# Side-chain edits in a minibinder for a CENP-V/GFA domain

The surface this binder covers consists of an exposed strand, the short helix before it and nearby loops, one of them acidic. It belongs to a CENP-V/GFA domain-containing protein from Rhodobacterales. The binder, a 94-residue minibinder, lays its fourth strand along the target strand, with further contacts from its first helix and third strand.

Target sequence: MREGWRDEPAARGGCQCGRVRYSVPAGPKKSTVCHCRMCQRATGNAFAPLLEVPTADVVWEGTPAVWASSSVAERGFCATCGTPLFYRSDETTELMAGTLAGFDFRPIANHGIEGRVGWLGGLAALPDRATRPELLSRVVSHQAPDE

Starting binder sequence: GLEDDIPFSYRRSPSVTDREYRRLRRRARRESRRVARNLLRRLPSREGLRVEARVKIGRSKDGDPYFKATVQVFREDGDDPIVQQNFVGRIPAQ

The predicted pose of the binder on its target:
Amino acid sequence: MREGWRDEPAARGGCQCGRVRYSVPAGPKKSTVCHCRMCQRATGNAFAPLLEVPTADVVWEGTPAVWASSSVAERGFCATCGTPLFYRSDETTELMAGTLAGFDFRPIANHGIEGRVGWLGGLAALPDRATRPELLSRVVSHQAPDE
Amino acid sequence: GLEDDIPFSYRRSPSVTDREYRRLRRRARRESRRVARNLLRRLPSREGLRVEARVKIGRSKDGDPYFKATVQVFREDGDDPIVQQNFVGRIPAQ
Repeated sequence: MREGWRDEPAARGGCQCGRVRYSVPAGPKKSTVCHCRMCQRATGNAFAPLLEVPTADVVWEGTPAVWASSSVAERGFCATCGTPLFYRSDETTELMAGTLAGFDFRPIANHGIEGRVGWLGGLAALPDRATRPELLSRVVSHQAPDE
Repeated sequence: GLEDDIPFSYRRSPSVTDREYRRLRRRARRESRRVARNLLRRLPSREGLRVEARVKIGRSKDGDPYFKATVQVFREDGDDPIVQQNFVGRIPAQ
């Protein structure tokens, strides 16, 4: 077992529209957060929480679109709804943890800290604003079930 | 079953010898059949399904002969796989 890998329960998830989904059996996984500029651009986020699993463990339902981000890795996403799904090499796949359904994601390390945004440390101190009930009643969601 | 009649598609790098290619192809076929069987077991029925495999054969970044494979299950008349799985294998250089 490599550094930071632990035996974890099975994981599943997918894109917003449901056309691309994945499952991973129980077994070795590694949870981290990457702050690098590549991850920020790939996800449109300040960082990327990532669940790393063996590539051979991932069963896909549907077909992710892929982009060869380097000679050794590709990024996957849903071509229909745009959801970023993974960063994949031959041996391991890092799944975007925000696409997991119900998995208890607990990161063990930060990577790419040279890219960490300066406002992140103050995030918990920002005021909370409740979602307005009248907006929820007007919205018809096109999200697939969170499963 | 379906896993015994998989149409394979191969891509070969010029960097592998004929001997390496034959060994990798043989292993990729055997392992792809195992993967296909496992994928089919996840489905409620085998009726109306077909299986395909795509295999790239070349050298890893470390110079070892290797293959990358994708096994896909389709509905017989479908263009999009309903399930699929990717895997790799390598052999020691002779």

All structures and binding effects described here are computed predictions, not measurements. Each variant is built from the best design so far, called the parent, and is compared with it. Edits always refer to binder residues.

1. Q: Would the Q85L variant, edited in strand 4, outcompete the parent for the target? A: No, it is predicted to lose. Binder Gln85 hydrogen-bonds to the backbone of target Ala56 and rests against target Val59. Leucine offers a nonpolar surface but cannot make that bond, which may explain why the variant has no reliable placement on the target.

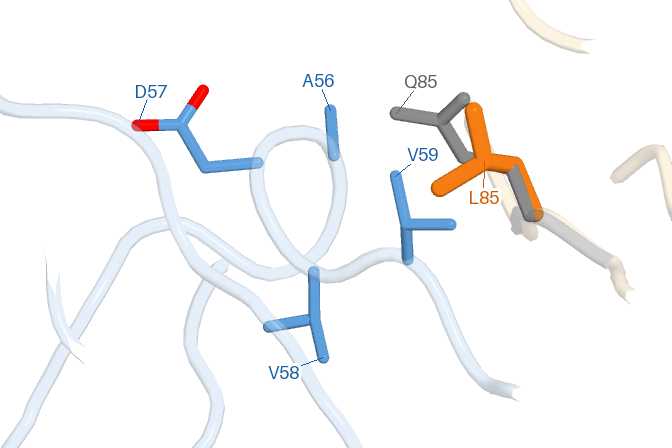
The Q85L site, with the old side chain in gray, the new one in orange and target Ala56 through Val59 in blue. Only one of the repeated predictions is pictured each time, with dashes for its possible hydrogen bonds; a bond that most other predictions lack is treated as absent in the text.

2. Q: Is binding to the target enhanced by Q85W? A: No, predicted binding is diminished. The complex has no well-defined arrangement with tryptophan here. Its indole can donate a hydrogen bond, but the large, rigid ring probably cannot reach the backbone of target Ala56 as the slender glutamine does.

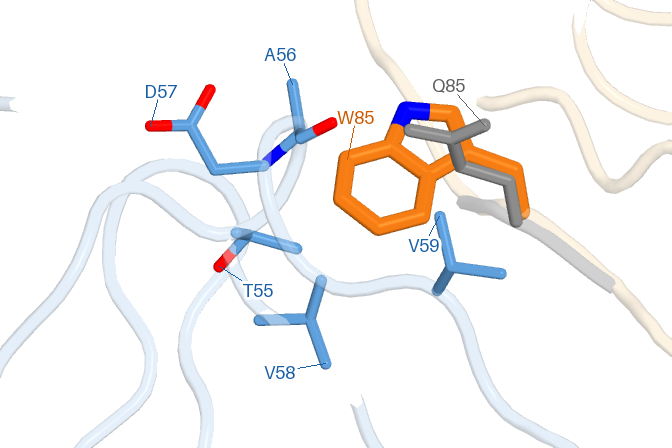
Q85W beside target residues Thr55 through Val59.

3. Q: Is L39I, in helix 1, harmful or helpful to the complex? A: Harmful, by prediction. Binder Leu39 lies against target Val59, and with isoleucine the binder's position becomes uncertain. The two side chains are equal in size and both nonpolar, so shape may matter: isoleucine branches closer to the backbone and presents a different surface from a helix.

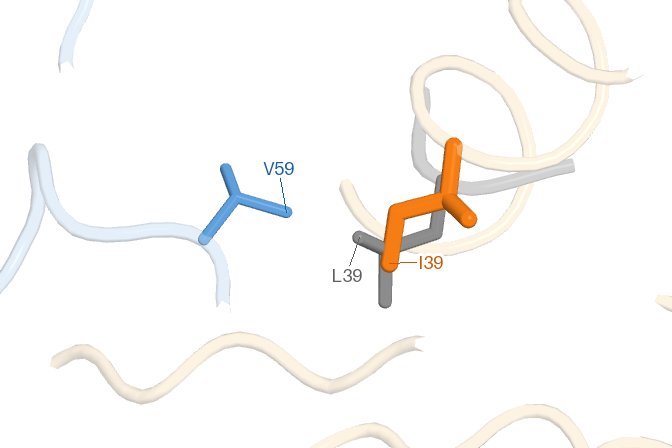
L39I shown with target Val59.

4. Q: Would the V88Y variant, edited in strand 4, outcompete the parent? A: No, it is expected to lose. Binder Val88 sits against Asp90 in the target's acidic loop. The tyrosine variant yields no dependable model of the complex, perhaps because a long aromatic side chain crowds a spot that accommodates compact valine.

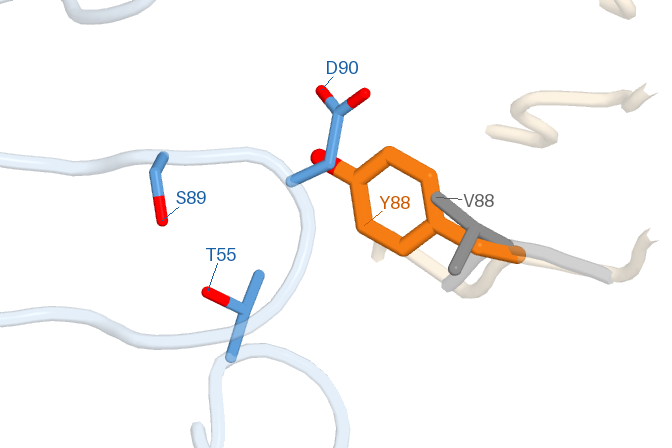
V88Y with target Thr55, Ser89 and Asp90.

5. Q: Does K68H, in strand 3, enhance binding? A: No, computed binding is diminished. Binder Lys68 leans on target Asp90 and forms a salt bridge with it, whereas the histidine variant cannot be placed with confidence. Histidine is shorter and mostly uncharged at neutral pH, so it probably gives up that pairing.

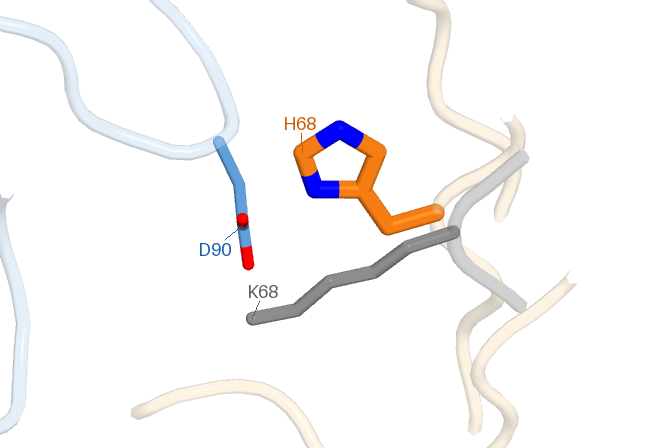
K68H next to target Asp90.

6. Q: Is R42K, in helix 1, harmful or helpful to the complex? A: Harmful, as modelled. Binder Arg42 hydrogen-bonds to target Ser23 and contacts target Val59. Lysine keeps the positive charge, yet no clear binding mode emerges. This suggests that the position also depends on arginine's reach or on its flat guanidinium group, with several hydrogen-bond donors.

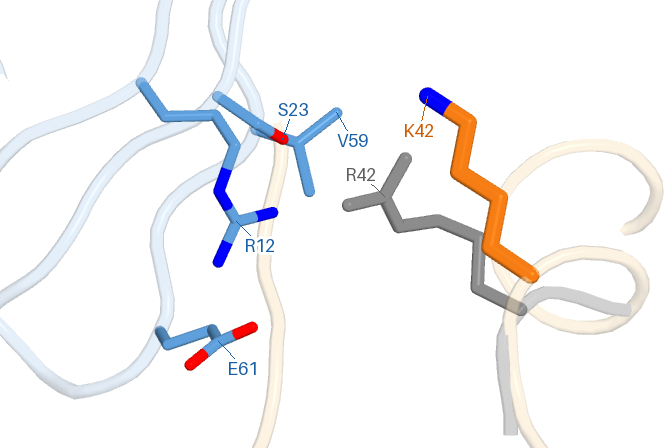
R42K among target Arg12, Ser23, Val59 and Glu61.

7. Q: Would the P81L variant, edited in the loop before strand 4, outcompete the parent? A: No, the prediction is that it would lose. Binder Pro81 only grazes target Gly62 and Thr63, yet leucine leaves the docking uncertain. Such light contacts do not explain the result. Proline restricts the backbone and may help set the entry into the strand.

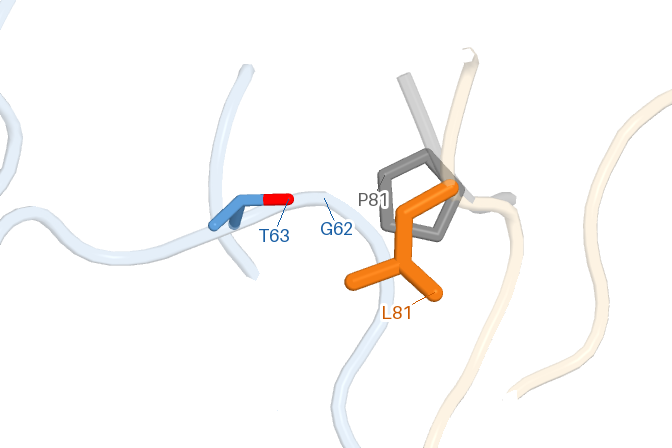
P81L near target Gly62 and Thr63.

8. Q: Is binding to the target enhanced by K68R, in strand 3? A: Yes, predicted binding is enhanced. Like the lysine it replaces, binder Arg68 rests against target Asp90 and forms a salt bridge with it. Since the kinds of contact are unchanged, the gain may come from geometry, as a guanidinium can engage both oxygens of a carboxylate. K68R is carried forward in the new parent.

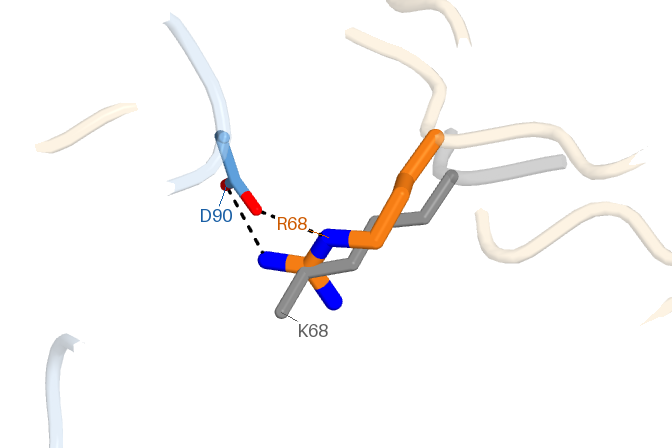
K68R alongside target Asp90.

9. Q: Is N86W, in strand 4, harmful or helpful to the complex? A: The computed effect is harmful. Binder Asn86 makes only glancing contact with target Thr55, Ala56, Trp60 and Arg88, while tryptophan settles against the last two. The added packing does not account for the loss, though fitting so large a ring may cost more than it returns.

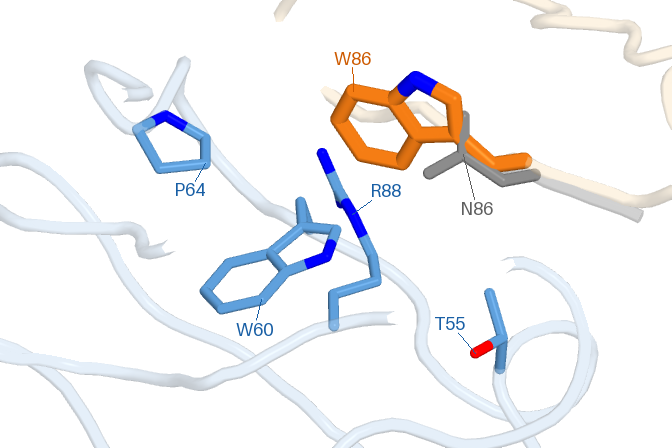
N86W with target Thr55, Trp60, Pro64 and Arg88.

10. Q: Would the Q85I variant outcompete the parent? A: No, it is predicted to lose by a wide margin. Isoleucine cannot reproduce the hydrogen bond from binder Gln85 to the backbone of target Ala56, and the variant finds no convincing fit. Leucine, tryptophan and isoleucine all fall short here, suggesting that nonpolar bulk beside target Val59 is no substitute for a well-placed amide.

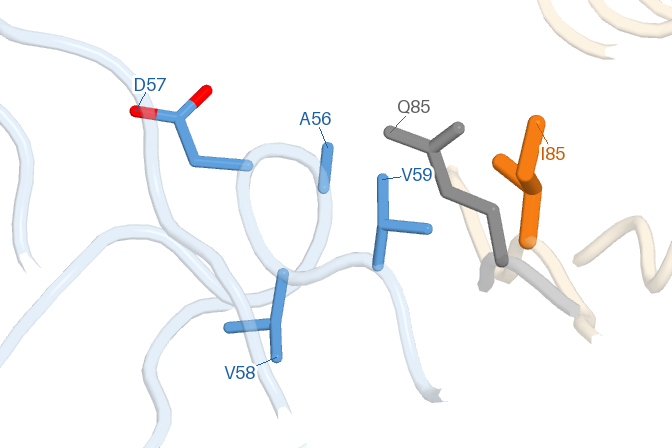
Q85I beside target Ala56, Asp57, Val58 and Val59.

11. Q: Does Q84Y, in strand 4, enhance binding? A: No, modelled binding is greatly diminished. Binder Gln84 pairs its backbone with that of target Trp60, and also hydrogen-bonds to target Thr63 and the backbone of target Gly62. With tyrosine, the binder's location is unresolved. The stiff ring probably fits poorly against this loop and may disturb the strand pairing.

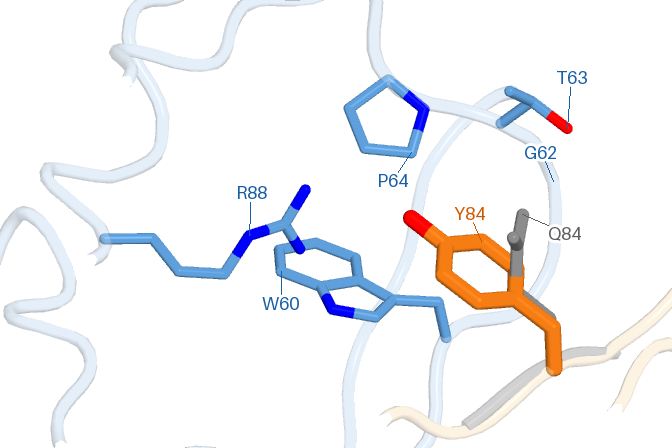
Q84Y among target Trp60, Gly62, Thr63, Pro64 and Arg88.

12. Q: Is the loop edit P81N harmful or helpful to the complex? A: Harmful, according to the prediction. Where proline only brushes the target, binder Asn81 gains a hydrogen bond to the backbone of target Gly62. However, binder Gln84 loses its bonds to target Gly62 and Thr63, apparently a poor trade. As with leucine here, giving up proline's rigidity may also contribute.

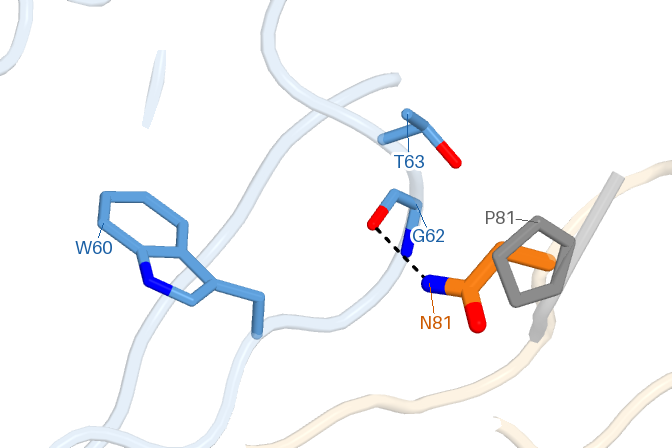
P81N with target Trp60, Gly62 and Thr63.

13. Q: Would the L39Y variant, edited in helix 1, outcompete the parent? A: No, it is expected to lose. Binder Leu39 contacts target Val59, but Tyr39 instead lies against target Asp90 and hydrogen-bonds to it, with the binder docked differently. The new bond therefore belongs to another arrangement. Both substitutions at this position suggest that leucine's shape better suits the original one.

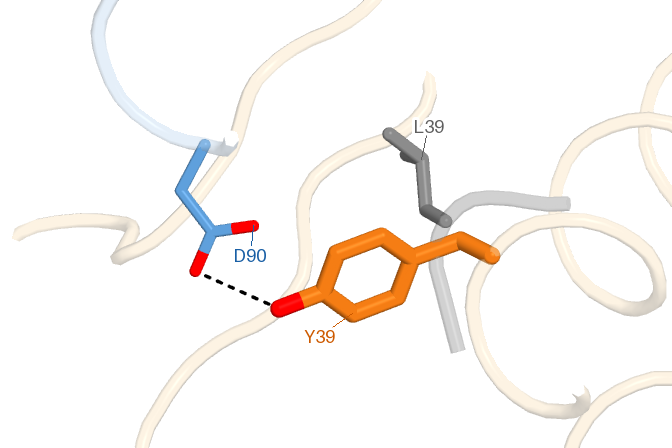
L39Y shown with target Asp90.

14. Q: Is binding to the target enhanced by Q84M? A: No, it is predicted to fall sharply. Methionine resembles glutamine in length and flexibility but lacks the amide that serves target Gly62 and Thr63 in the parent. No trustworthy complex results, so matching the size of binder Gln84 appears insufficient.

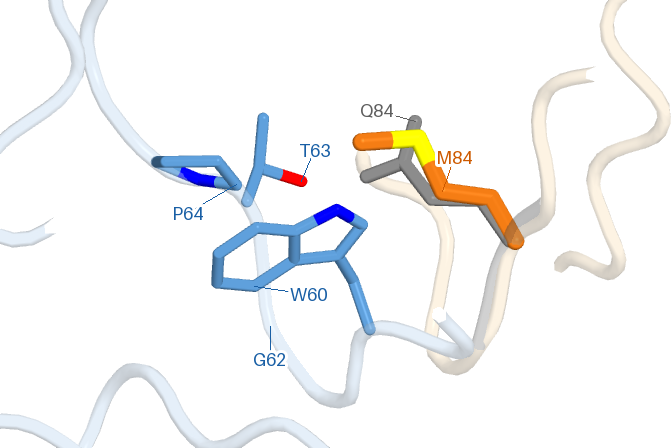
Q84M near target Trp60, Gly62, Thr63 and Pro64.

15. Q: Is Q84L harmful or helpful to the complex? A: Harmful, as computed. Binder Leu84 keeps the backbone pairing with target Trp60 and nestles against target Trp60 and Thr63, while binder Pro81 also gains packing against Thr63. The hydrogen bonds to target Gly62 and Thr63 are gone. Retained pairing and new packing may explain why leucine costs less than tyrosine or methionine.

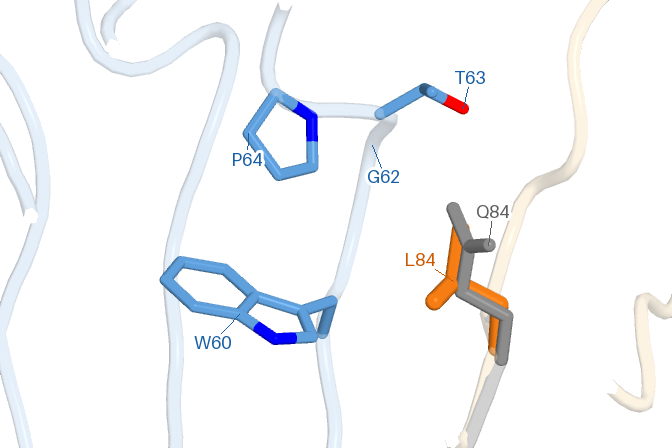
Q84L beside target Trp60, Gly62, Thr63 and Pro64.

16. Q: Would the R42A variant, edited in helix 1, outcompete the parent? A: No, it is predicted to lose heavily. In this parent, binder Arg42 forms a salt bridge with target Glu61 in addition to its contacts with target Ser23 and Val59. Alanine is too short to replace these, and the binding mode becomes unclear. The smaller penalty for lysine is consistent with charge and length supplying part of arginine's value.

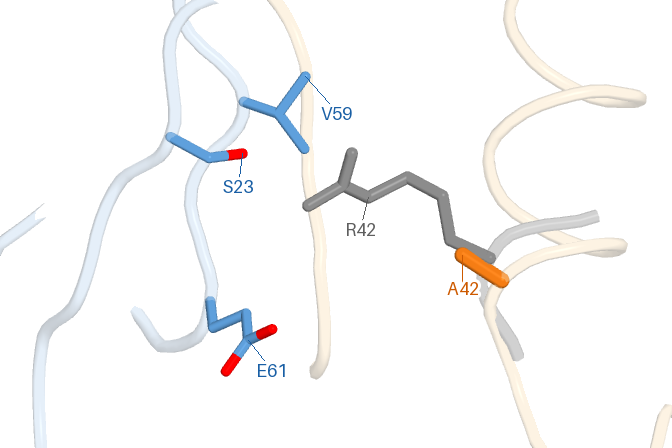
R42A with target Ser23, Val59 and Glu61.

17. Q: Does Y66M, in strand 3, enhance binding? A: Yes, computed binding is enhanced. Binder Tyr66 scarcely reaches target Asp90, whereas methionine fits against it, and binder Lys61 gains contact with target Val72. A flexible side chain may follow the loop's surface more closely than a rigid ring can. Y66M joins K68R in the parent.

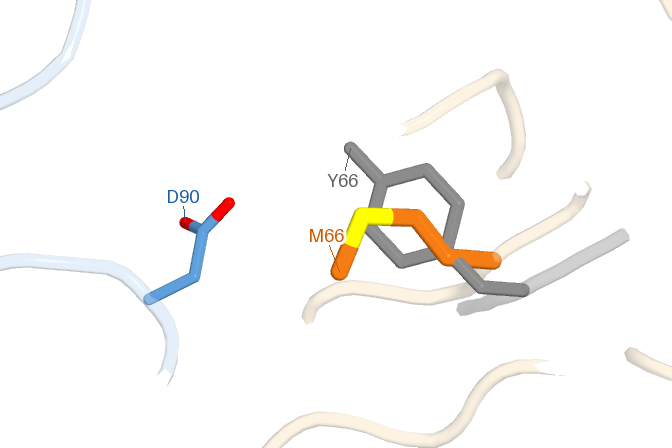
Y66M next to target Asp90.

18. Q: Is F87A, in strand 4, harmful or helpful to the complex? A: Helpful, by prediction. Binder Phe87 rests on target Ala56, while alanine has no consistent target contact. Elsewhere, salt bridges appear from binder Lys56 to target Asp90 and from binder Arg68 to target Glu74, although Arg68 also nears the like-charged target Arg88. Binder Leu39 and Lys61 lose contact with target Val59 and Val72, respectively, and binder Gln84 loses its bond to target Gly62. Removing the ring may let the binder shift toward charge pairs that outweigh these costs. F87A is kept.

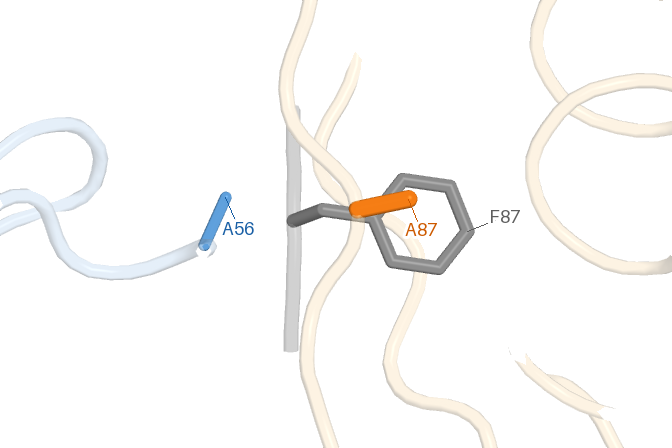
F87A shown with target Ala56.

The best design overall combines Y66M, K68R and F87A, and it is predicted to bind far better than the start, with a confidently modelled interface.

Final binder sequence: GLEDDIPFSYRRSPSVTDREYRRLRRRARRESRRVARNLLRRLPSREGLRVEARVKIGRSKDGDPMFRATVQVFREDGDDPIVQQNAVGRIPAQ

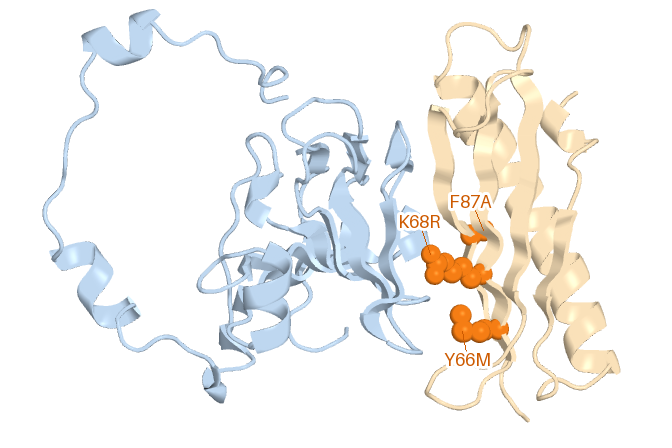
The whole final complex, with the target in pale blue, the binder in pale orange and the side chains changed by Y66M, K68R and F87A as orange spheres.

The predictions favor a binder that pairs a strand with this target, through backbone hydrogen bonds from binder Ile82 and Gln84 to target Gly62 and Trp60. Glutamine is preferred at binder position 85, where it bonds to the backbone of target Ala56. It is also preferred to every replacement tried at 84, although in the final design that side chain packs against target Trp60, so its earlier hydrogen bonds may not be the whole reason. Along this stretch, binder Pro81, Val83, Asn86 and Val88 contact target Thr63, Glu61, Thr55 and Ala56, respectively.

Around the strand, the predictions favor long, positive side chains facing the target's acidic residues. Binder Arg42 pairs with target Glu61, Arg68 with target Glu74 and Asp90, Lys56 with target Asp90, and Arg90 with target Glu91. They also favor flexible methionine at binder position 66 and small alanine at 87. They argue against shortening the basic side chains at 42 and 68, replacing either glutamine with a hydrophobic or aromatic residue, adding large rings at 86 or 88, and assuming that lightly contacting residues such as binder Leu39 and Pro81 are free to change.